# A helical minibinder against a LuxR family regulator

The target was a LuxR family transcriptional regulator from Bacteroidota: MEKVKRVLDENEYIRNNYKKFALLTKREKEILTLLSIGKSSMEIADQLFISKETVATHRKNIIRKLDVKSFAELLRFALAFDLITD

The starting binder had 69 residues: PTPYERLAAKDRRRVRFLRAWVRRLERDGLGETDDGRALYALFMEERFMFLIARAVVRAERAERARANA

Here is the predicted structure of the unmutated complex.
Amino acid sequence: MEKVKRVLDENEYIRNNYKKFALLTKREKEILTLLSIGKSSMEIADQLFISKETVATHRKNIIRKLDVKSFAELLRFALAFDLITD
Amino acid sequence: PTPYERLAAKDRRRVRFLRAWVRRLERDGLGETDDGRALYALFMEERFMFLIARAVVRAERAERARANA
Repeated sequence: MEKVKRVLDENEYIRNNYKKFALLTKREKEILTLLSIGKSSMEIADQLFISKETVATHRKNIIRKLDVKSFAELLRFALAFDLITD
Repeated sequence: PTPYERLAAKDRRRVRFLRAWVRRLERDGLGETDDGRALYALFMEERFMFLIARAVVRAERAERARANA
């Protein structure tokens, strides 16, 4: 019973959030992944060869598109859409 | 590996990932914030699901062992 409930719950989460995931650009998915594993804005900027200000803009857009209210929600999203592979 | 073994492995990776974040927030003094409590709740939920998946895998293995005996 609990295993079936978990599968149905996860599928429903993906279904309810698919449109939000589709709004993310390739770059925004890269930045979301790096945020999810704990990289700072400076580390992200250095890794992607962009400014900290550009990272901040992308972060704001990600939050807006996903409509997340907390970091835990951001991590749940990243896990659900398989952005965390390690 | 069986489907339940794959699910348990996926759950174990999620638990390990979230536990690392819980430890990081606690180390930084952020465990008792709203974000810290929400993250801990997510970790506990995923840990519970992992324990269920592991119990299913253990039951399947015991049944196979009896069938092969």

Two binder helices faced the site. On helix 1, Phe17, Leu18 and Trp21 lay against a largely hydrophobic target patch that included Phe71, Leu75, Leu79 and Ile84. On helix 2, Leu42 rested against target Arg76. Both helices also reached the target's charged N-terminal segment, including Glu2, Lys3, Arg6 and Glu10.

All structures and binding outcomes here were predicted by computer, not measured. Each mutant was compared with the baseline, meaning the best design up to that point, and only a mutant that came out ahead replaced it.

## Along helix 2

Phe48→Glu came out ahead in the prediction and was carried forward. The phenylalanine had only grazed target Glu2, and the glutamate made no lasting contact. Replacing a poorly buried aromatic ring with a side chain suited to water may have helped, but no new contact explained the gain.

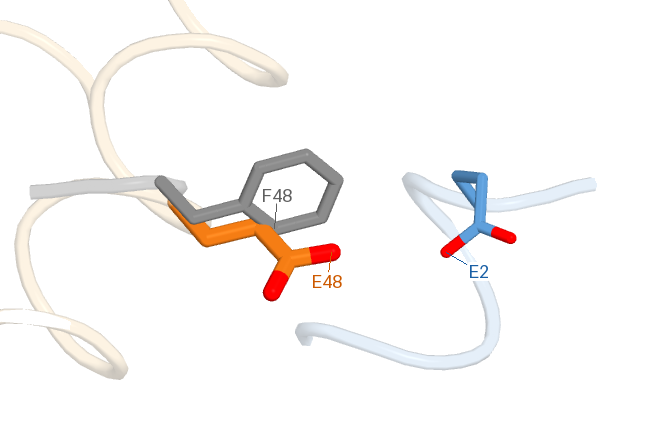
Phe48→Glu with target Glu2, showing the old side chain in gray, the new one in orange and the target in blue. The close-ups each come from a single predicted structure, whose polar contacts are dashed; a bond that most other predictions lack is treated as absent in the text.

With Leu39→Phe, the modelled interface deteriorated sharply. The leucine had lightly touched target Ala72 and Leu75, whereas the mutant could not be placed reliably on the target. A rigid ring may have been too bulky here.

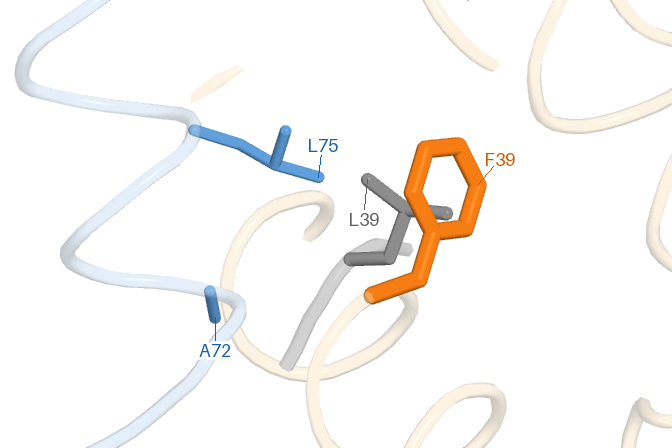
Leu39→Phe with target Ala72 and Leu75.

Leu42→Val left the prediction about level, so leucine stayed. The smaller valine kept the contact with target Arg76 and added Ala72 as the binder shifted. Binder Arg13 and Arg16 gained salt bridges to target Asp82 and Asp86, while binder Lys10 and Asp11 lost theirs to Asp82 and Arg6. These changes may have cancelled out.

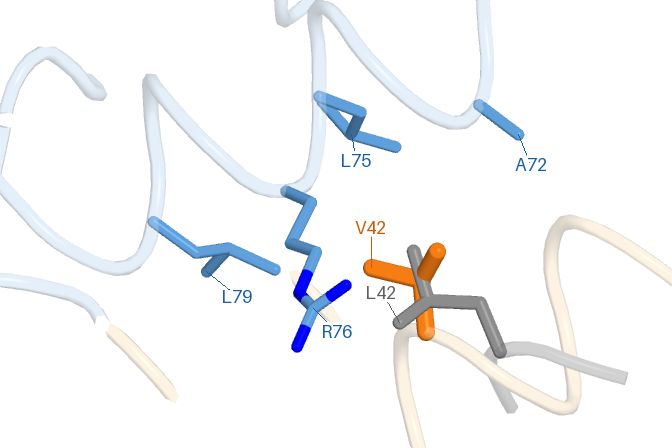
Leu42→Val with target Ala72, Leu75, Arg76 and Leu79.

Ala38→Asp made little difference to the prediction. Alanine had brushed target Ala72, and aspartate brushed both Ser70 and Ala72, while binder Leu42 gained contact with Ala72. The position seemed peripheral enough to accept a charge.

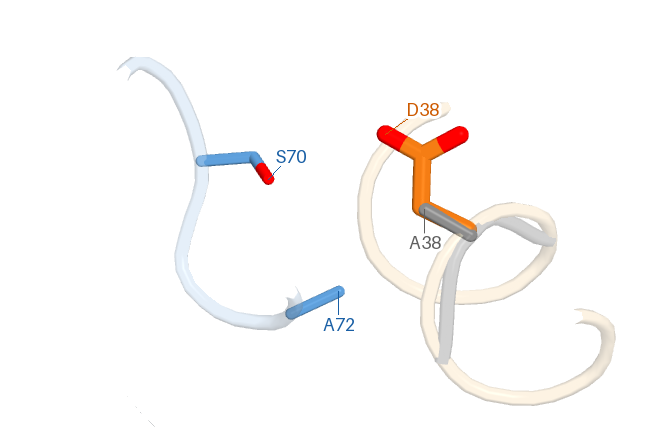
Ala38→Asp with target Ser70 and Ala72.

## The hydrophobic patch and its rim

Phe17→Ile fell behind in the prediction. From helix 1, the ring had spanned target Ser36, Ile37, Leu75, Leu79 and Ile84, of which isoleucine reached only Ile84. New contacts from binder Arg13 to target Thr85, and from binder Arg24 to the backbone of target Gly38, apparently did not compensate.

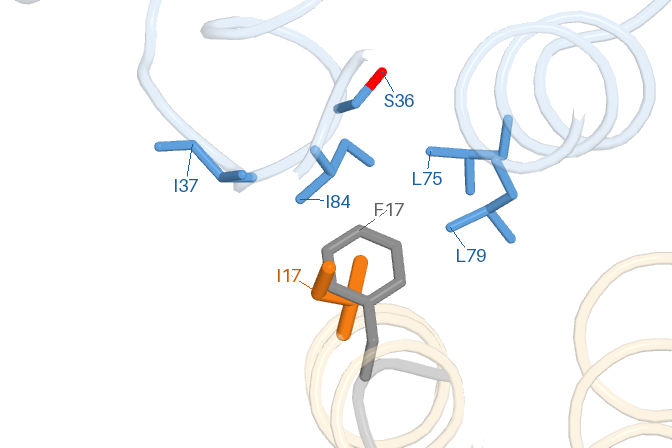
Phe17→Ile with target Ser36, Ile37, Leu75, Leu79 and Ile84.

Phe17→Leu also made the modelled interface deteriorate. Leucine retained target Ile37 and Ile84 but lost Ser36, Leu75 and Leu79. Since two differently branched hydrophobic side chains fell short, the reach and flat face of the ring probably mattered, and Phe17 remained.

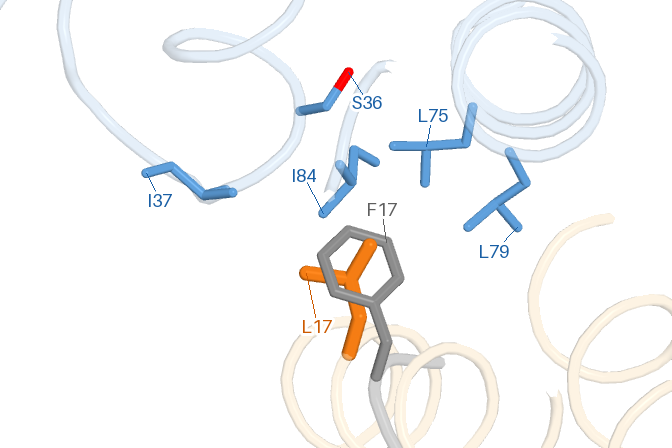
Phe17→Leu with target Ser36, Ile37, Leu75, Leu79 and Ile84.

Ala38→Ser, on helix 2, came out far behind, with no dependable binding arrangement predicted. Alanine's faint contact with target Ala72 did not explain so large a drop, especially as aspartate had been tolerated.

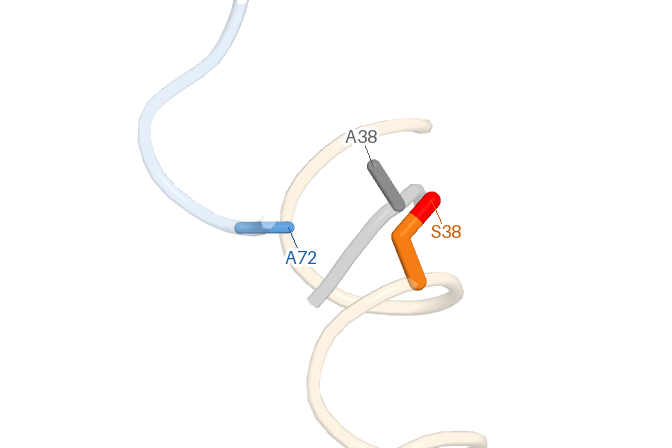
Ala38→Ser with target Ala72.

The Leu18→Arg mutant trailed the baseline in the prediction. This helix 1 leucine had rested against target Leu79, and with arginine the binder's placement became uncertain. A plausible cause was the cost of drawing a charged group out of water and onto a nonpolar surface.

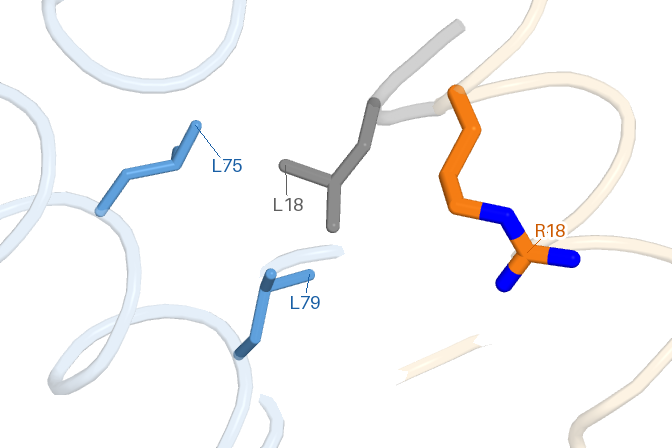
Leu18→Arg with target Leu75 and Leu79.

## The charged flanks and outer edge

With Met49→Arg, the modelled interface improved, and this mutant became the baseline, retaining Glu48. The helix 2 methionine had lain against target Arg6. Arginine formed a salt bridge with target Glu10, although it also sat near the positive Arg6. Meanwhile, binder Arg14 was no longer close to Arg6, and binder Ile52 lost contact with target Glu2. The new charge pair and the relief at Arg14 may have outweighed the costs.

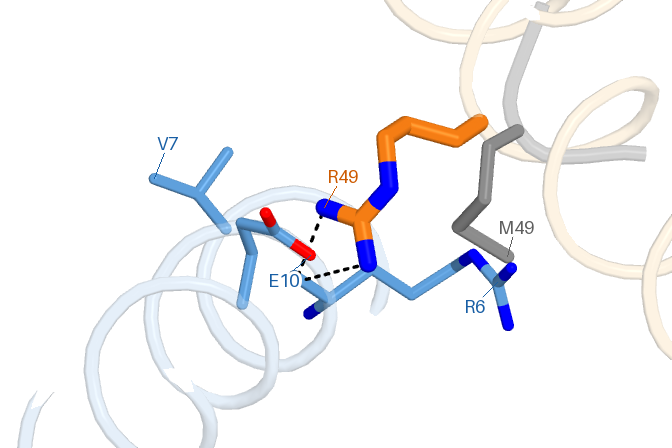
Met49→Arg with target Arg6, Val7 and Glu10.

Arg13→Lys, on helix 1, came out about even and was not kept. Lysine made fuller contact with target Asp86 than arginine had, and binder Phe17 picked up target Ile37. Either positive side chain appeared to suit this acidic loop.

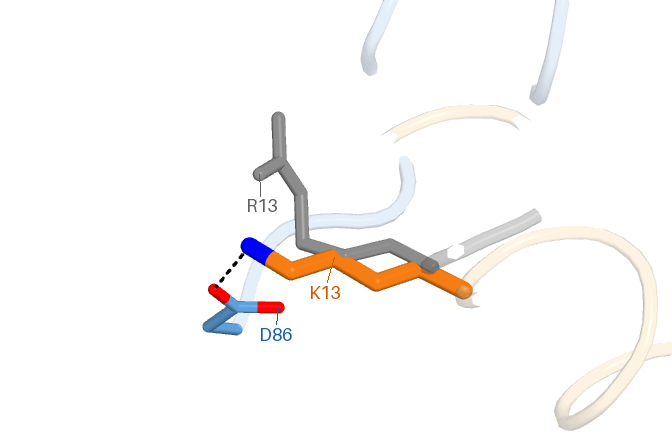
Arg13→Lys with target Asp86.

Ala38→Ser, now on the baseline containing Arg49, left the prediction essentially unchanged. Serine skimmed target Ala72 just as alanine had. The earlier drop may therefore have reflected that sequence background or an uncertain prediction, more than a general problem with serine.

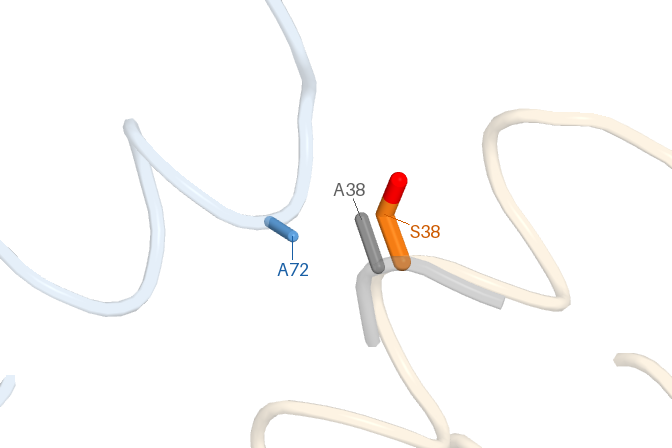
Ala38→Ser with target Ala72.

Glu48→Arg neither improved nor worsened the modelled interface appreciably. Glutamate had no stable partner, and arginine only grazed target Arg6. A salt bridge appeared between binder Arg14 and target Asp82, without a net benefit.

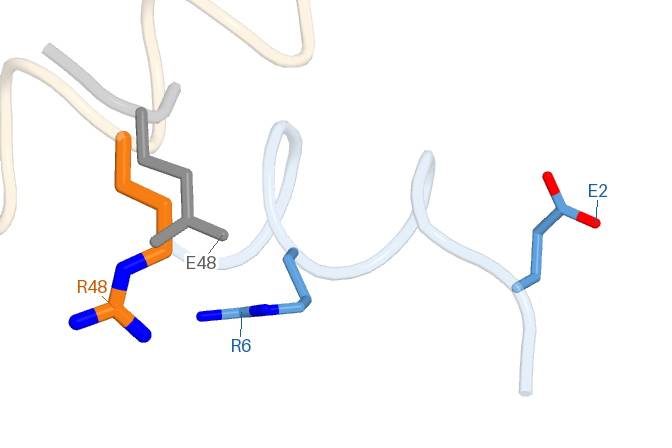
Glu48→Arg with target Glu2 and Arg6.

Val56→Ile, farther along helix 2, finished level with the baseline. Valine had leaned on target Lys3, whereas isoleucine had no consistent contact, suggesting that this outlying interaction contributed little.

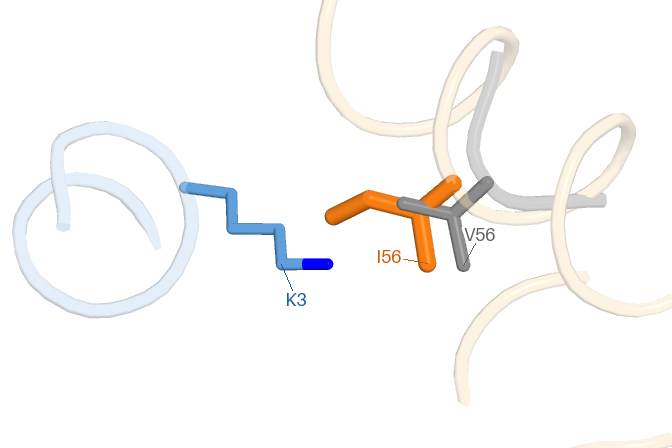
Val56→Ile with target Lys3.

After Glu48→Lys, the prediction held steady, and Glu48 stayed. Neither side chain engaged the target consistently, though binder Phe17 gained contact with target Ser36. Because glutamate, arginine and lysine fared alike, the earlier gain here probably owed more to replacing phenylalanine with a polar residue than to negative charge.

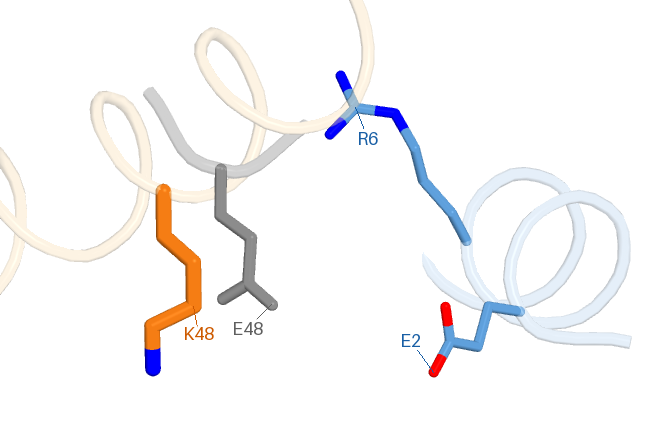
Glu48→Lys with target Glu2 and Arg6.

## Around target Phe71 and Leu75

Phe17→Leu, repeated with Arg49 present, again came out behind. The ring had contacted target Leu75, Leu79 and Ile84, but leucine kept only Ile84. Binder Leu39 gained contact with target Ala72, evidently too little to compensate. Every replacement at position 17 had lost both target leucines, pointing to them as important partners.

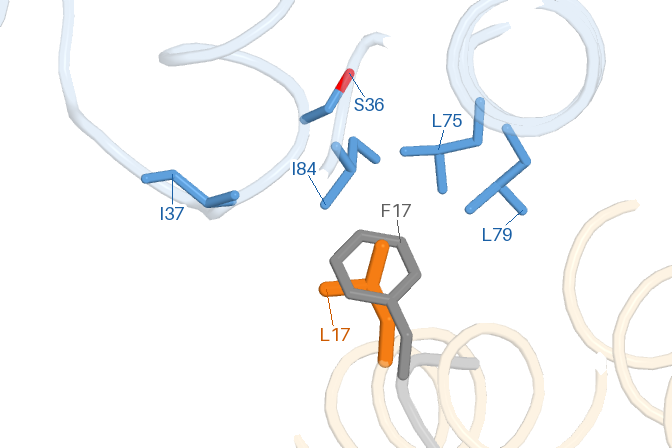
Phe17→Leu with target Ser36, Ile37, Leu75, Leu79 and Ile84.

Trp21→Tyr, on helix 1, caused a large deterioration in the modelled interface. Tryptophan had hydrogen-bonded to the backbone of target Ser36 while lying against Ser36, Gly38, Phe71 and Leu75. Tyrosine kept only Phe71, and neighbouring binder Phe17 lost target Leu79. Although tyrosine is aromatic and can donate a hydrogen bond, it apparently matched neither the breadth of the indole ring nor the position of its NH group.

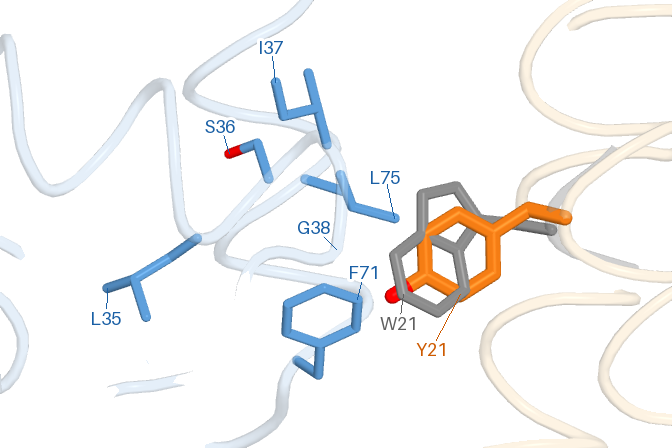
Trp21→Tyr with target Ser36, Gly38, Phe71 and Leu75.

Asp35→Thr, on helix 2, had no clear effect on the prediction and was set aside. Aspartate's glancing contacts with target Ser70 and Phe71 disappeared, while binder Leu39 settled against target Ala72 and Leu75. The charge at this edge seemed dispensable.

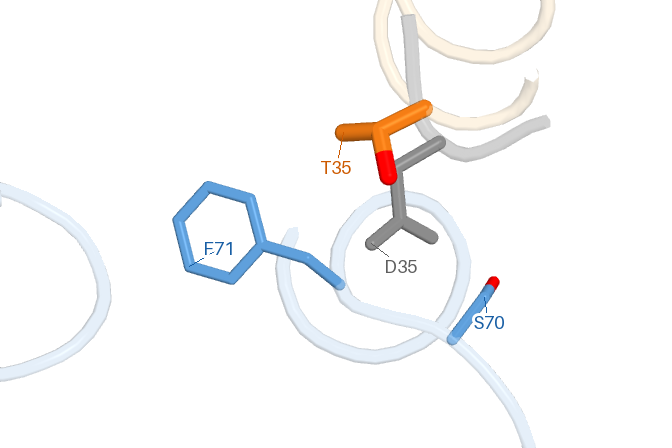
Asp35→Thr with target Ser70 and Phe71.

## Along helix 1

Asp11→Leu moved ahead in the prediction and joined Glu48 and Arg49 in the baseline. Aspartate had paired with target Arg6 in the starting design but by now had no regular partner. Leucine itself only brushed target Leu8. However, binder Arg49 and Ile52 now also lay against Leu8, and binder Leu42 against target Ala72. The benefit may thus have been indirect, with removal of a charge letting nonpolar surfaces gather around Leu8.

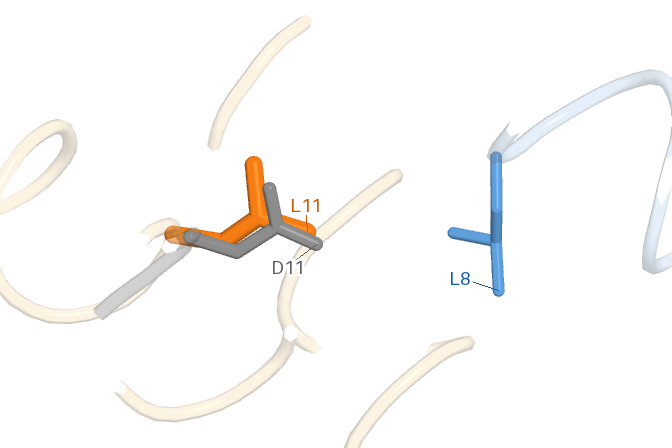
Asp11→Leu with target Leu8.

Trp21→Glu fell far behind this baseline in the prediction. Glutamate kept neither the hydrogen bond to the backbone of target Ser36 nor the contacts with Gly38, Phe71 and Leu75, and binder Phe17 again lost target Leu79. A carboxylate offers no broad nonpolar face and no hydrogen-bond donor, which probably explained the loss.

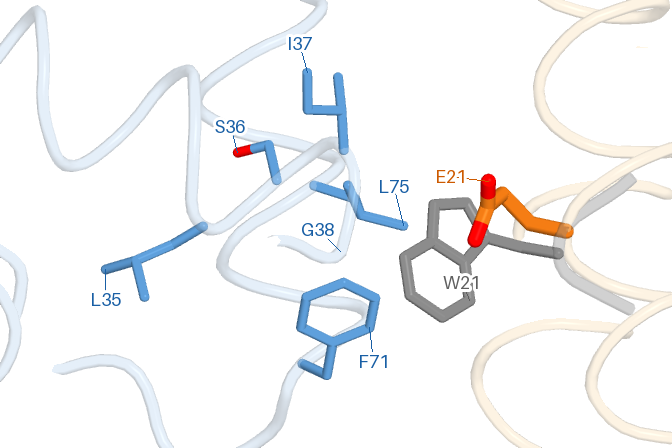
Trp21→Glu with target Ser36, Gly38, Phe71 and Leu75.

## The interface as a whole

The best design combined Asp11→Leu, Phe48→Glu and Met49→Arg, and came out far ahead of the start, with a confidently predicted interface.

Its sequence was: PTPYERLAAKLRRRVRFLRAWVRRLERDGLGETDDGRALYALFMEERERFLIARAVVRAERAERARANA

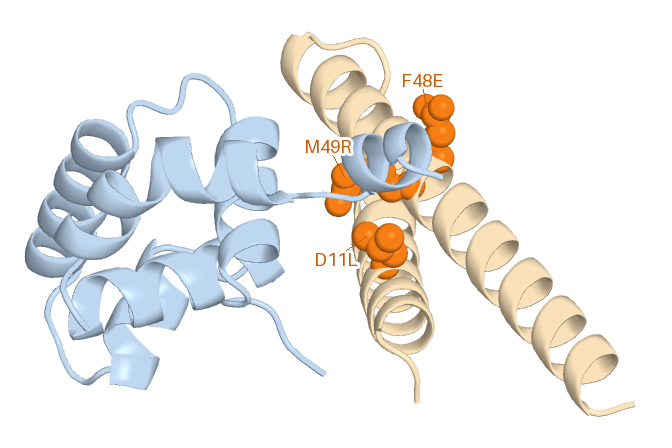
The final complex, with the target in pale blue, the binder in pale orange and the side chains changed by Asp11→Leu, Phe48→Glu and Met49→Arg as orange spheres.

The predictions favored an aromatic centre on binder helix 1: tryptophan at 21, covering target Phe71 and Leu75 and hydrogen-bonding to the Ser36 backbone, and phenylalanine at 17, spanning target Leu75, Leu79 and Ile84. Beside them, nonpolar Leu18 suited target Leu79.

At the target's N-terminal helix, they favored leucine at binder position 11 and arginine at 49. In the final model, binder Tyr4, Leu7, Arg49, Ile52 and Ala53 surrounded target Leu8, and Arg49 hydrogen-bonded to the backbone of target Val7 and Leu8 in place of its earlier salt bridge. Binder Lys10, Arg14 and Glu45 paired with target Asp82, Glu10 and Arg76, respectively, although no mutation tested these pairs directly.

Binder position 48 accepted either charge, and the mutations tried at 13, 35, 42 and 56 made little difference, while serine at 38 gave mixed results. The predictions argued against smaller side chains at 17 or 21, charged ones at 18 or 21, and phenylalanine at 39 or 48.